Substitutions in a nanobody modelled against phosphopantetheine adenylyltransferase

The target was phosphopantetheine adenylyltransferase from Bacillus cereus: MTSIAISSGSFDPITLGHLDIIKRGAKVFDEVYVVVLNNSSKKPFFSVEERLDLIREATKDIPNVKVDSHSGLLVEYAKMRNANAILRGLRAVSDFEYEMQITSMNRKLDENIETFFIMTNNQYSFLSSSIVKEVARYGGSVVDLVPPVVERALKEKFQTPLK

The starting nanobody, numbered sequentially along its chain, was: EVQLVESGGGVVQPGGSLRLSCAASGFNLGKYQIYWYRQAAGIERELIASILRRGRKFYVKSVKGRFTISRDNSENTMYLQMNSLRAEDTGLYYCAKNSNGGSNVVVLSGGVAQYWGQGTLVTVSS

Predicted structure:
Amino acid sequence: MTSIAISSGSFDPITLGHLDIIKRGAKVFDEVYVVVLNNSSKKPFFSVEERLDLIREATKDIPNVKVDSHSGLLVEYAKMRNANAILRGLRAVSDFEYEMQITSMNRKLDENIETFFIMTNNQYSFLSSSIVKEVARYGGSVVDLVPPVVERALKEKFQTPLK
Amino acid sequence: EVQLVESGGGVVQPGGSLRLSCAASGFNLGKYQIYWYRQAAGIERELIASILRRGRKFYVKSVKGRFTISRDNSENTMYLQMNSLRAEDTGLYYCAKNSNGGSNVVVLSGGVAQYWGQGTLVTVSS
Repeated sequence: MTSIAISSGSFDPITLGHLDIIKRGAKVFDEVYVVVLNNSSKKPFFSVEERLDLIREATKDIPNVKVDSHSGLLVEYAKMRNANAILRGLRAVSDFEYEMQITSMNRKLDENIETFFIMTNNQYSFLSSSIVKEVARYGGSVVDLVPPVVERALKEKFQTPLK
Repeated sequence: EVQLVESGGGVVQPGGSLRLSCAASGFNLGKYQIYWYRQAAGIERELIASILRRGRKFYVKSVKGRFTISRDNSENTMYLQMNSLRAEDTGLYYCAKNSNGGSNVVVLSGGVAQYWGQGTLVTVSS
């Protein structure tokens, strides 16, 4: 009855592209869990706690969004929350083949999980956390790329003067 | 060949009801996941309801409680019962199926390759 979706990722950091997908998912599903996956062996730019805090601030005005972290399989988290939907953004049709591989794995692990795609707005089609960090590293403005709380966090991390 | 033909659209006052039909041919409706989408002027087609794997029904929040999706496999037809219609429900309504049967991929918005009907127009106006 209640539709619960999970939007997962590293969110290192969350971008306006991610936030757009979360907002659009929140209009469709009764609840959306935004879940930081802590599975990477590489060192993240922001700690899990920093990423959670940034996401909570960025989504504070969306009442049906909840923020959490998880280590392990995404389908295990979905079972824990009685969620049966995974929400993912697609930046381009060419990404569809890779996303179908992930979707097929999740289905194999839990037959009741469905993956829902939202096509990313064209203005965010090339936006990634990596691009955001690169721009900020060299002193470029990220105002139109990330939520304001993330812009401030990036400035503090790189000690970039406010311009 | 795969065909989907929508019908049942029309003009209705706010609070009214319509029942849309989607007649399928060239494939067995009961073996596929089937969707209703709508398209308002200037907006991409957006998912509103579906029958998913194992018969599970999904509704987007804006129509939940007002719309009911169903299918009749003996008639190879899917239906959308729309109650308590609102002005924002105005648009072109499409039924759709995935290219391959059994897919667990659902596209909420945007034009990813699927089989589509020609659409049926629903106008909700006073």

Nothing was measured in the laboratory, and all structures and outcomes came from a model's assessment of the predicted interface.

Variant 1 changed binder Gln33 to Asn, Leu52 to Gln, Arg53 to Tyr and Asn104 to Arg. Predicted affinity was essentially unchanged. Tyr53 lost the arginine's salt bridge to target Glu114 and its hydrogen bonds to the target backbone at Glu111 and Ile113. Binder Arg104 took over those backbone bonds and Asn33 bonded to target Glu114, possibly offsetting the loss. The starting nanobody remained the working design.

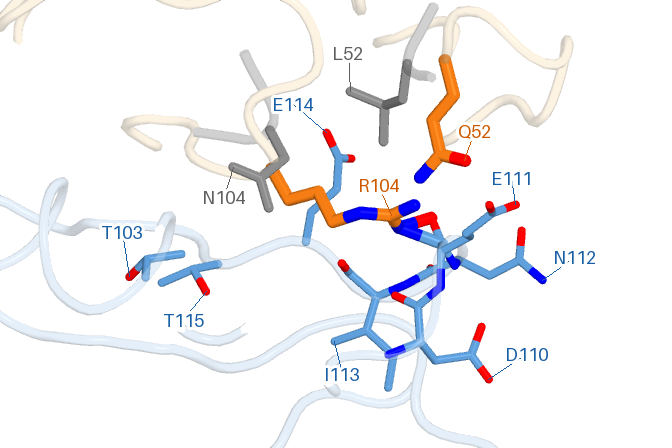
Binder Asn104 to Arg and Leu52 to Gln near target Glu111 and Glu114, with old side chains gray, new ones orange and target residues blue. Throughout, dashed lines are the polar contacts of just the one model drawn; the text follows the consensus of the predictions, so the two can differ.

Variant 2 combined Arg53 to Tyr, Arg54 to Asn, Gly102 to Arg and Val112 to Leu, and scored about level with the working design. The two CDR2 substitutions removed salt bridges to target Glu114 and Glu111, while binder Leu112 still lay against target Phe96. Those bridges therefore seemed dispensable in this setting.

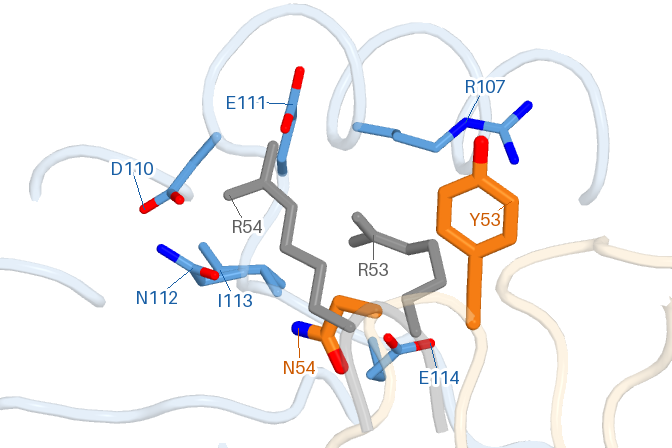
Binder Arg53 to Tyr and Arg54 to Asn beside target Glu111 and Glu114.

In variant 3, Gln33 to Asn, Arg53 to Tyr, Arg54 to Asn and Asn104 to Arg weakened the modelled interaction. Arg104 formed a salt bridge with target Glu114, but binder positions 53 and 54 disengaged. Binder Val105 and Leu108 also lost hydrophobic contacts with target Phe96 and Val28, respectively, and the combined losses may have outweighed the new bridge.

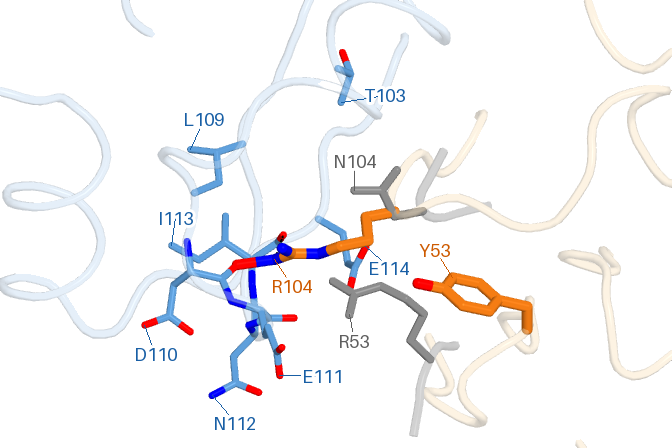
Binder Asn104 to Arg and Arg53 to Tyr with target Leu109 through Glu114.

Variant 4 carried Asn28 to Ala, Arg53 to Tyr, Asn104 to Arg and Val112 to Leu, and was computed to be neutral. Arg104 replaced the bond from binder Arg53 to the backbone of target Glu111, and its main chain paired with target Thr115, suggesting another even exchange. Binder position 28 had no lasting contact in either form.

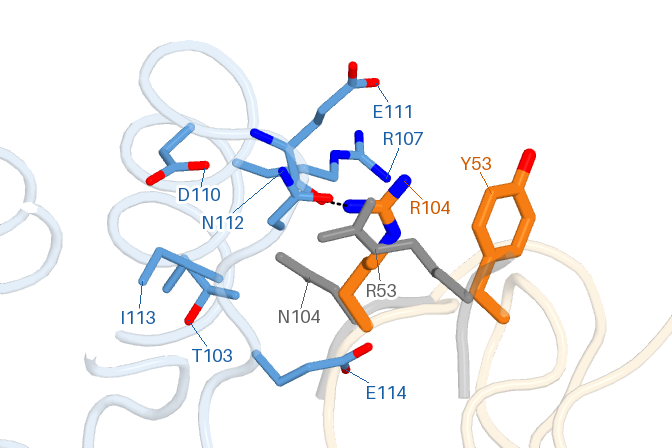
Binder Asn104 to Arg and Arg53 to Tyr near target Arg107, Glu111 and Glu114.

Variant 5 introduced Arg53 to Glu, Arg56 to Tyr, Ser109 to Leu and Val112 to Trp. Predicted affinity decreased sharply, and the binder could not be placed reliably. Glu53 put a negative charge where arginine had paired with target Glu114, and Leu109 lacked the hydroxyl available to bond with target Arg24. Either could have contributed, as could the two new aromatic rings.

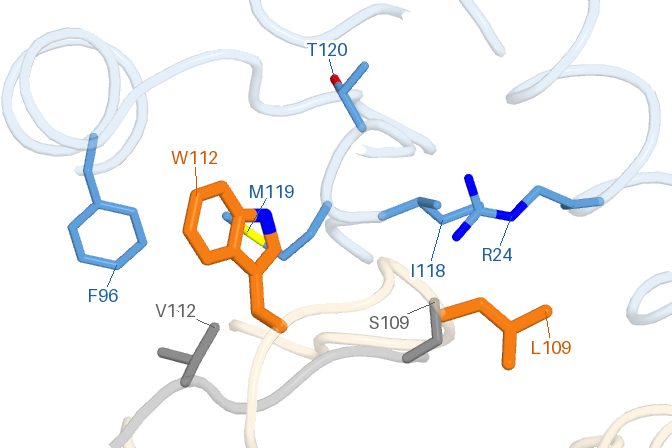
Binder Ser109 to Leu and Val112 to Trp with target Arg24, Phe96 and Met119.

Variant 6, with Arg54 to Tyr, Arg56 to His, Phe58 to Tyr and Val106 to Trp, scored far below the working design. Its position was too uncertain to assign contacts. Binder Phe58 had rested on target Val28, Phe29 and Phe116, and binder Val106 on that same Phe116. A hydroxyl or a bulky indole may fit this nonpolar patch poorly, although two positive charges were also removed.

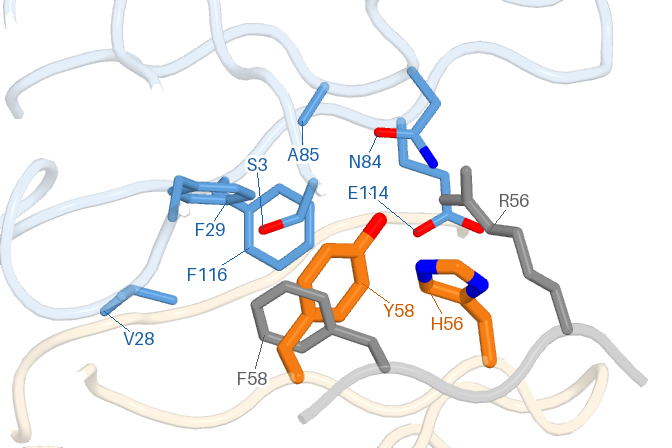
Binder Phe58 to Tyr and Arg56 to His with target Val28, Phe29, Glu114 and Phe116.

In variant 7, Leu52 to Gln, Asn104 to Arg and Val112 to Leu left predicted affinity about the same. Gln52 hydrogen-bonded to target Glu114, which leucine could only lean against, and binder Arg104 bonded to the backbone of target Glu111. These added polar contacts brought no evident net benefit.

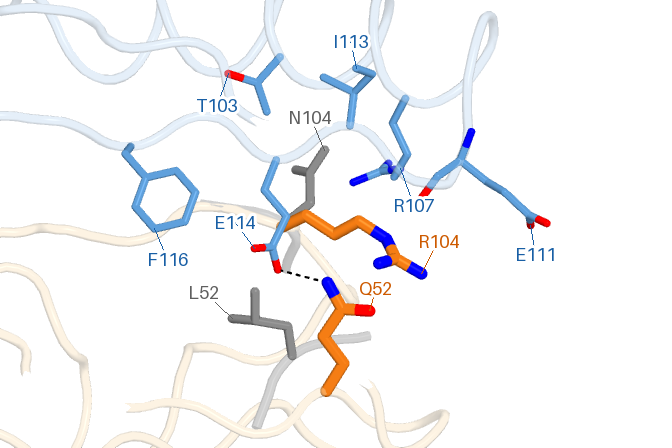
Binder Asn104 to Arg and Leu52 to Gln beside target Arg107, Glu111 and Glu114.

Variant 8 comprised Leu29 to Ile, Leu52 to Gln, Asn98 to Gly and Val112 to Leu. The modelled interaction grew stronger, and this became the working design. Gln52 again bonded to target Glu114, and the retained binder Asn104 gained bonds to the target backbone at Glu111 and Ile113. Binder positions 29 and 98 made no persistent contact before or after, so any contribution from them was presumably indirect, perhaps through loop shape.

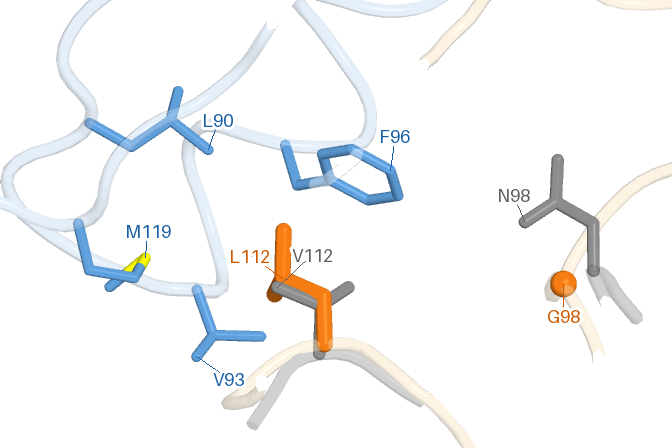
Binder Val112 to Leu and Asn98 to Gly with target Leu90, Val93, Phe96 and Met119.

Variant 9 added Ser99 to Asn, Asn100 to Tyr, Ser103 to Pro and Asn104 to Arg, a set computed to be unfavorable. Tyr100 and Pro103 gained packing against the target helix spanning Phe96 to Ser104. However, binder Arg104 gave up the asparagine's backbone bonds and sat near the like charge of target Arg107, while binder Arg56 lost a salt bridge to target Glu114.

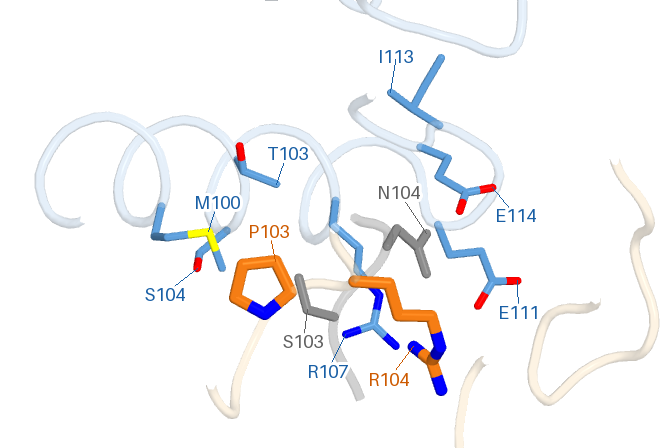
Binder Asn104 to Arg and Ser103 to Pro near target Met100, Thr103 and Arg107.

Variant 10 used only Asn100 to Tyr, Ser103 to Pro and Asn104 to Arg. It also scored below the working design, so the decline did not require Asn99. Here Arg104 did bond to the target backbone, but it remained close to target Arg107, and binder Arg56 lost its hold on target Asn112 along with the salt bridge.

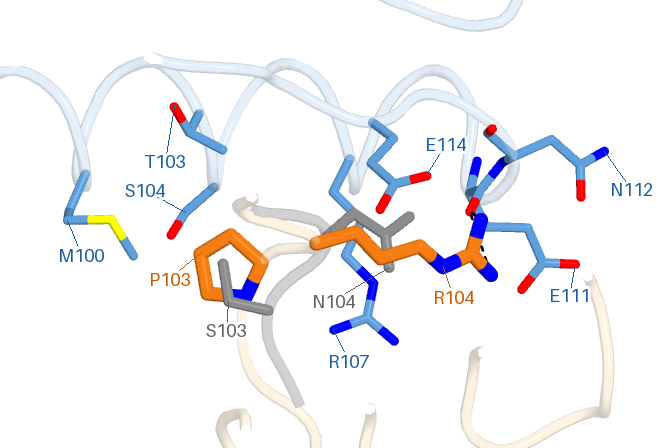
Binder Asn104 to Arg and Ser103 to Pro with target Met100, Arg107 and Asn112.

In variant 11, Arg56 to His, Val105 to Ile, Val106 to Tyr and Ser109 to Leu greatly decreased predicted affinity. No dependable complex emerged. Binder Val105 had nestled among target Phe96, Met100, Thr103 and Phe117, while binder Val106 paired with the target strand at Thr115 and Phe117. Larger side chains might have disrupted this close fit, though their effect was inseparable from the loss of Arg56.

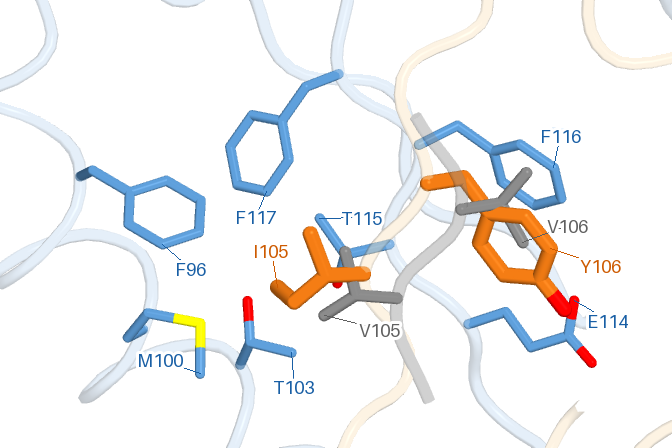
Binder Val105 to Ile and Val106 to Tyr with target Phe96, Phe116 and Phe117.

Variant 12 changed Gln52 to Asn, Arg56 to Asp, Ser99 to Phe and Ser103 to Met. The modelled interaction became much weaker, with no trustworthy binding geometry. Arg56 had bonded to target Asn112 and paired with target Glu114, so repulsion between the new aspartate and that glutamate was one plausible cause.

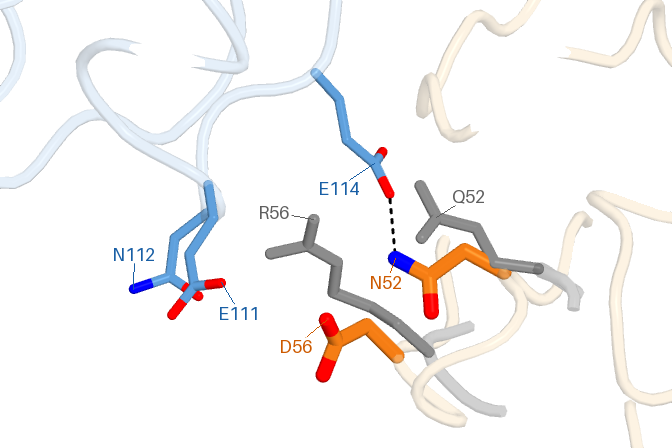
Binder Arg56 to Asp and Gln52 to Asn with target Glu111, Asn112 and Glu114.

Variant 13 brought together Gln33 to Asn, Asn100 to Tyr, Asn104 to Arg and Gly111 to Ala. Predicted affinity decreased. Asn33 and Tyr100 found no stable partner, and Ala111 only grazed target Val93 and Met119. Binder Arg104 again approached target Arg107, and binder Arg56 stopped packing against target Asn112, which may have cost more than was gained elsewhere.

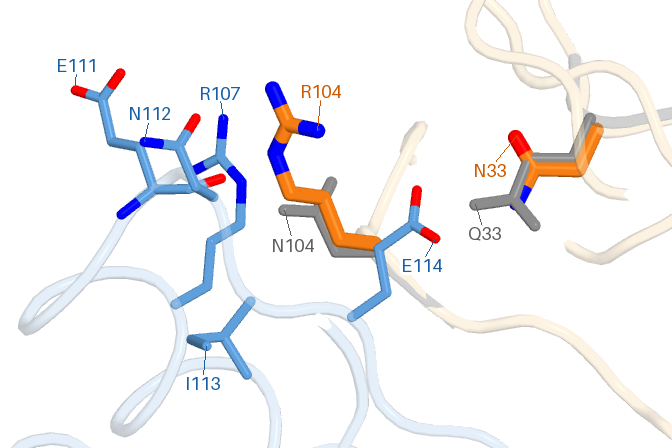
Binder Asn104 to Arg and Gln33 to Asn near target Arg107, Glu111 and Glu114.

Variant 14, with Arg53 to Tyr, Gly102 to Arg, Ser103 to Val and Asn104 to Arg, was computed to be unfavorable. Val103 settled against target Met100 and Thr103, and binder Arg104 formed a salt bridge with target Glu111. Against these gains, binder Arg102 brought positive charge near target Arg107, and target Glu114 lost both its hydrogen bond from binder Gln52 and its bridge to Arg56.

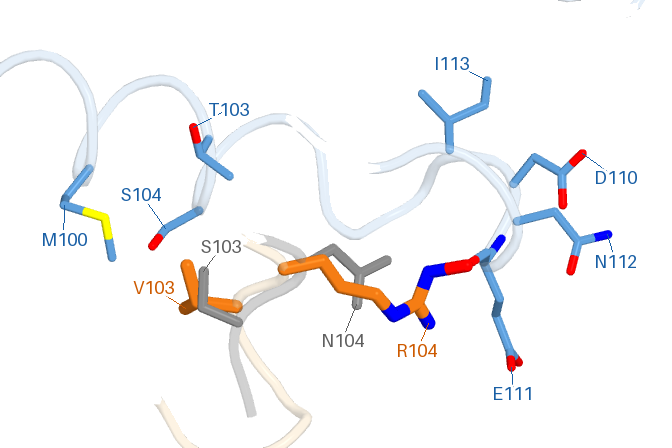
Binder Asn104 to Arg and Ser103 to Val beside target Met100, Thr103 and Glu111.

Variant 15 carried Arg54 to Asn, Ser99 to Asn, Asn100 to Tyr and Asn104 to Arg. It scored on a par with the working design and was not kept. Asn54 removed a positive charge near target Arg107 as binder Arg104 introduced one, and Tyr100 met target Phe96. It differed from variant 9 only in having Asn54 and retaining Ser103, so one or both apparently helped.

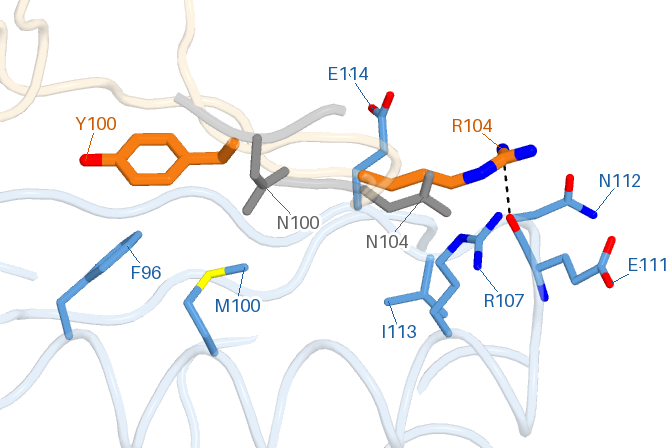
Binder Asn104 to Arg and Asn100 to Tyr with target Phe96, Met100 and Arg107.

Variant 16 combined Asn100 to Tyr, Asn104 to Arg, Gly110 to Ala and Gly111 to Ala. Predicted affinity increased greatly, and all four entered the working design. Tyr100 lay against target Glu97 and Met100, where asparagine had only brushed the methionine. Binder Arg104 kept the main-chain bond to target Thr115 without crowding Arg107, and binder Val107 and Leu108 gained packing on target Phe96 and Val28, respectively.

The alanines made little contact but, being less flexible than glycine, may have steadied CDR3. Variant 13 differed only in having Asn33 and Gly110, which pointed to Ala110, the retained Gln33 or both as important in this combination.

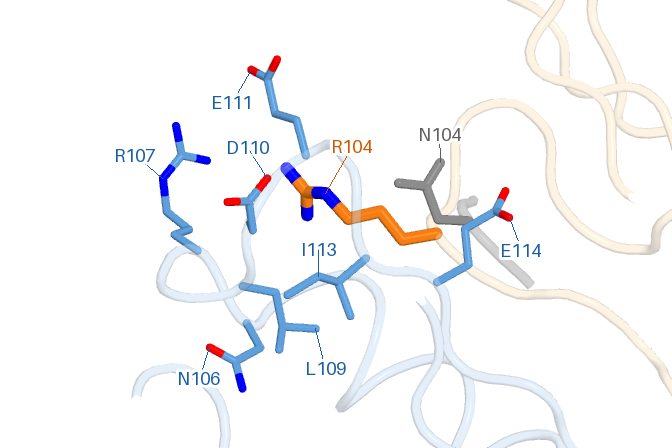
Binder Asn104 to Arg among target Asn106, Arg107, Leu109 and Glu111.

In variant 17, binder Ile34 to Met, Arg54 to Asn and Gln114 to Lys made the modelled interaction slightly stronger and were carried forward. Positions 34 and 54 had no lasting target contact, and Lys114 only just reached target Glu97. Weak charge attraction was possible, but the contacts did not clearly explain the gain.

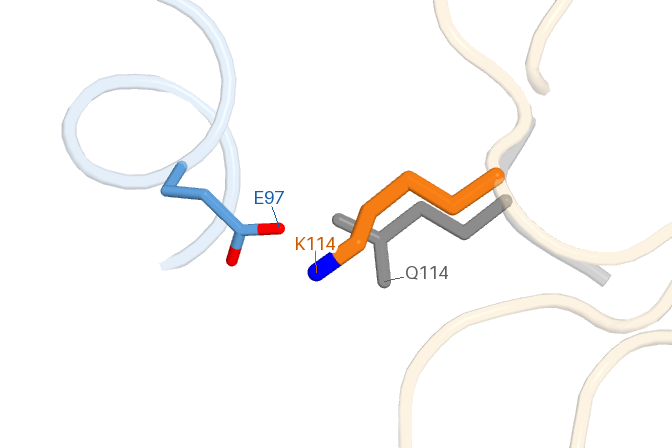
Binder Gln114 to Lys near target Glu97.

Variant 18 introduced Ser99 to Asn, Gly101 to Leu, Gly102 to Phe and Ser103 to Pro, and scored below the working design. Phe102 covered target Met100, Gln101 and Ser104, but binder Asn99 loosened its contact with Met100 and Pro103 lost a backbone bond to Ser104. Binder Arg104 traded bonds to the target backbone at Thr103 and Ser104 for a place beside Arg107, suggesting a less suitable loop conformation.

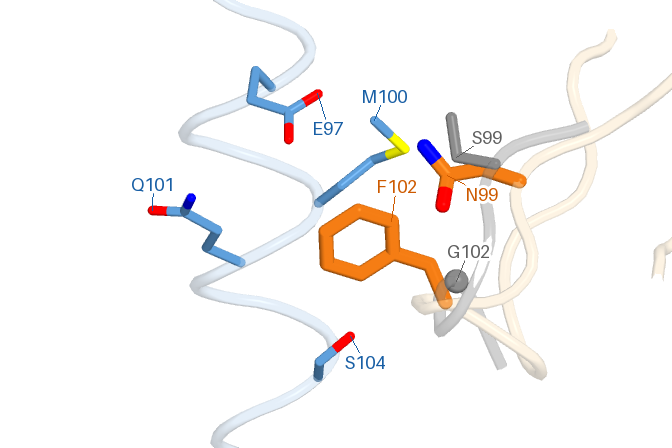
Binder Gly102 to Phe and Ser99 to Asn with target Glu97, Met100, Gln101 and Ser104.

Variant 19 changed Arg56 to His, Gly102 to Asp, Val106 to Gln and Leu108 to Phe. It was computed to be strongly unfavorable. Strand pairing persisted and Asp102 gained a salt bridge to target Arg107, but binder His56 no longer reached target Asn112, and binder positions 52, 56 and 106 lost their packing against target Glu114. These changes only partly explained so large a decline.

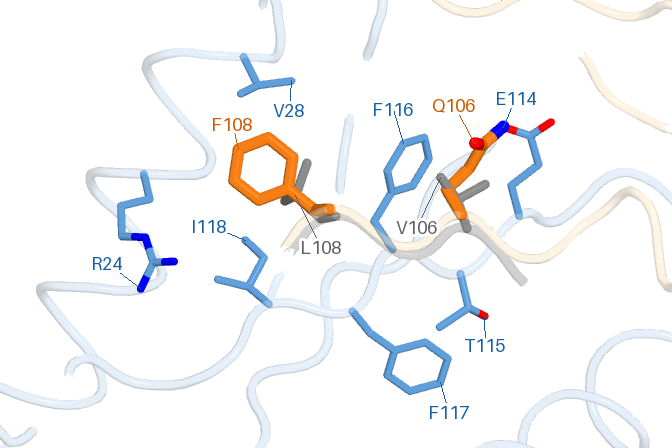
Binder Val106 to Gln and Leu108 to Phe with target Val28, Phe116, Phe117 and Ile118.

The best design overall was variant 17, with predicted affinity far above that of the starting nanobody and a confidently modelled interface. Its sequence was: EVQLVESGGGVVQPGGSLRLSCAASGFNIGKYQMYWYRQAAGIERELIASIQRNGRKFYVKSVKGRFTISRDNSENTMYLQMNSLRAEDTGLYYCAKGSYGGSRVVVLSAALAKYWGQGTLVTVSS

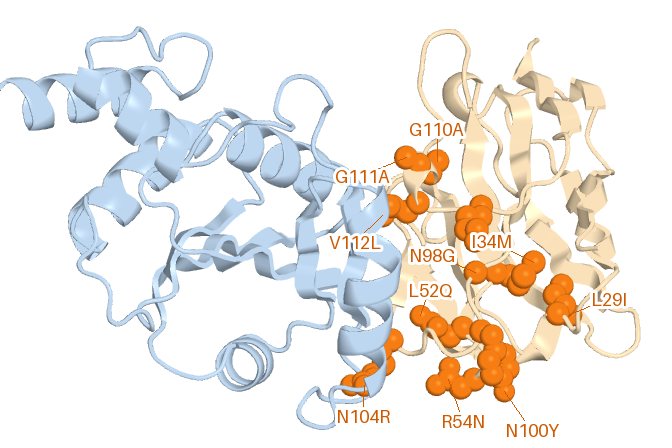
The final complex, with the target pale blue, the binder pale orange and side chains that differ from the start as orange spheres.

Taken together, the predictions favored a CDR3 whose backbone, at positions 104, 106, 108 and 109, paired with the target strand at Thr115 and Phe117. Moderate aliphatic side chains suited the flanking nonpolar surfaces: binder Val105, Val107 and Leu112 gathered around target Phe96, while binder Val106 and Leu108, with Phe58 and Val60, covered the patch formed by target Val28, Phe116 and Ile118. Polar groups suited the margins, with binder Gln52 and Arg56 at target Glu114 and Asn112, binder Ser109 at target Arg24, and binder Lys64 at target Asp30. Arg104, whose long side chain finally bonded to the target backbone between Thr103 and Leu109, was part of an improvement only alongside Tyr100, Ala110 and Ala111.

The predictions disfavored every variant that replaced binder Arg56 or Ser103, enlarged Val106 or put leucine at position 109, although none of these substitutions was tested alone. They also tended to disfavor positive charge close to target Arg107, and extra packing obtained at the expense of existing hydrogen bonds and salt bridges.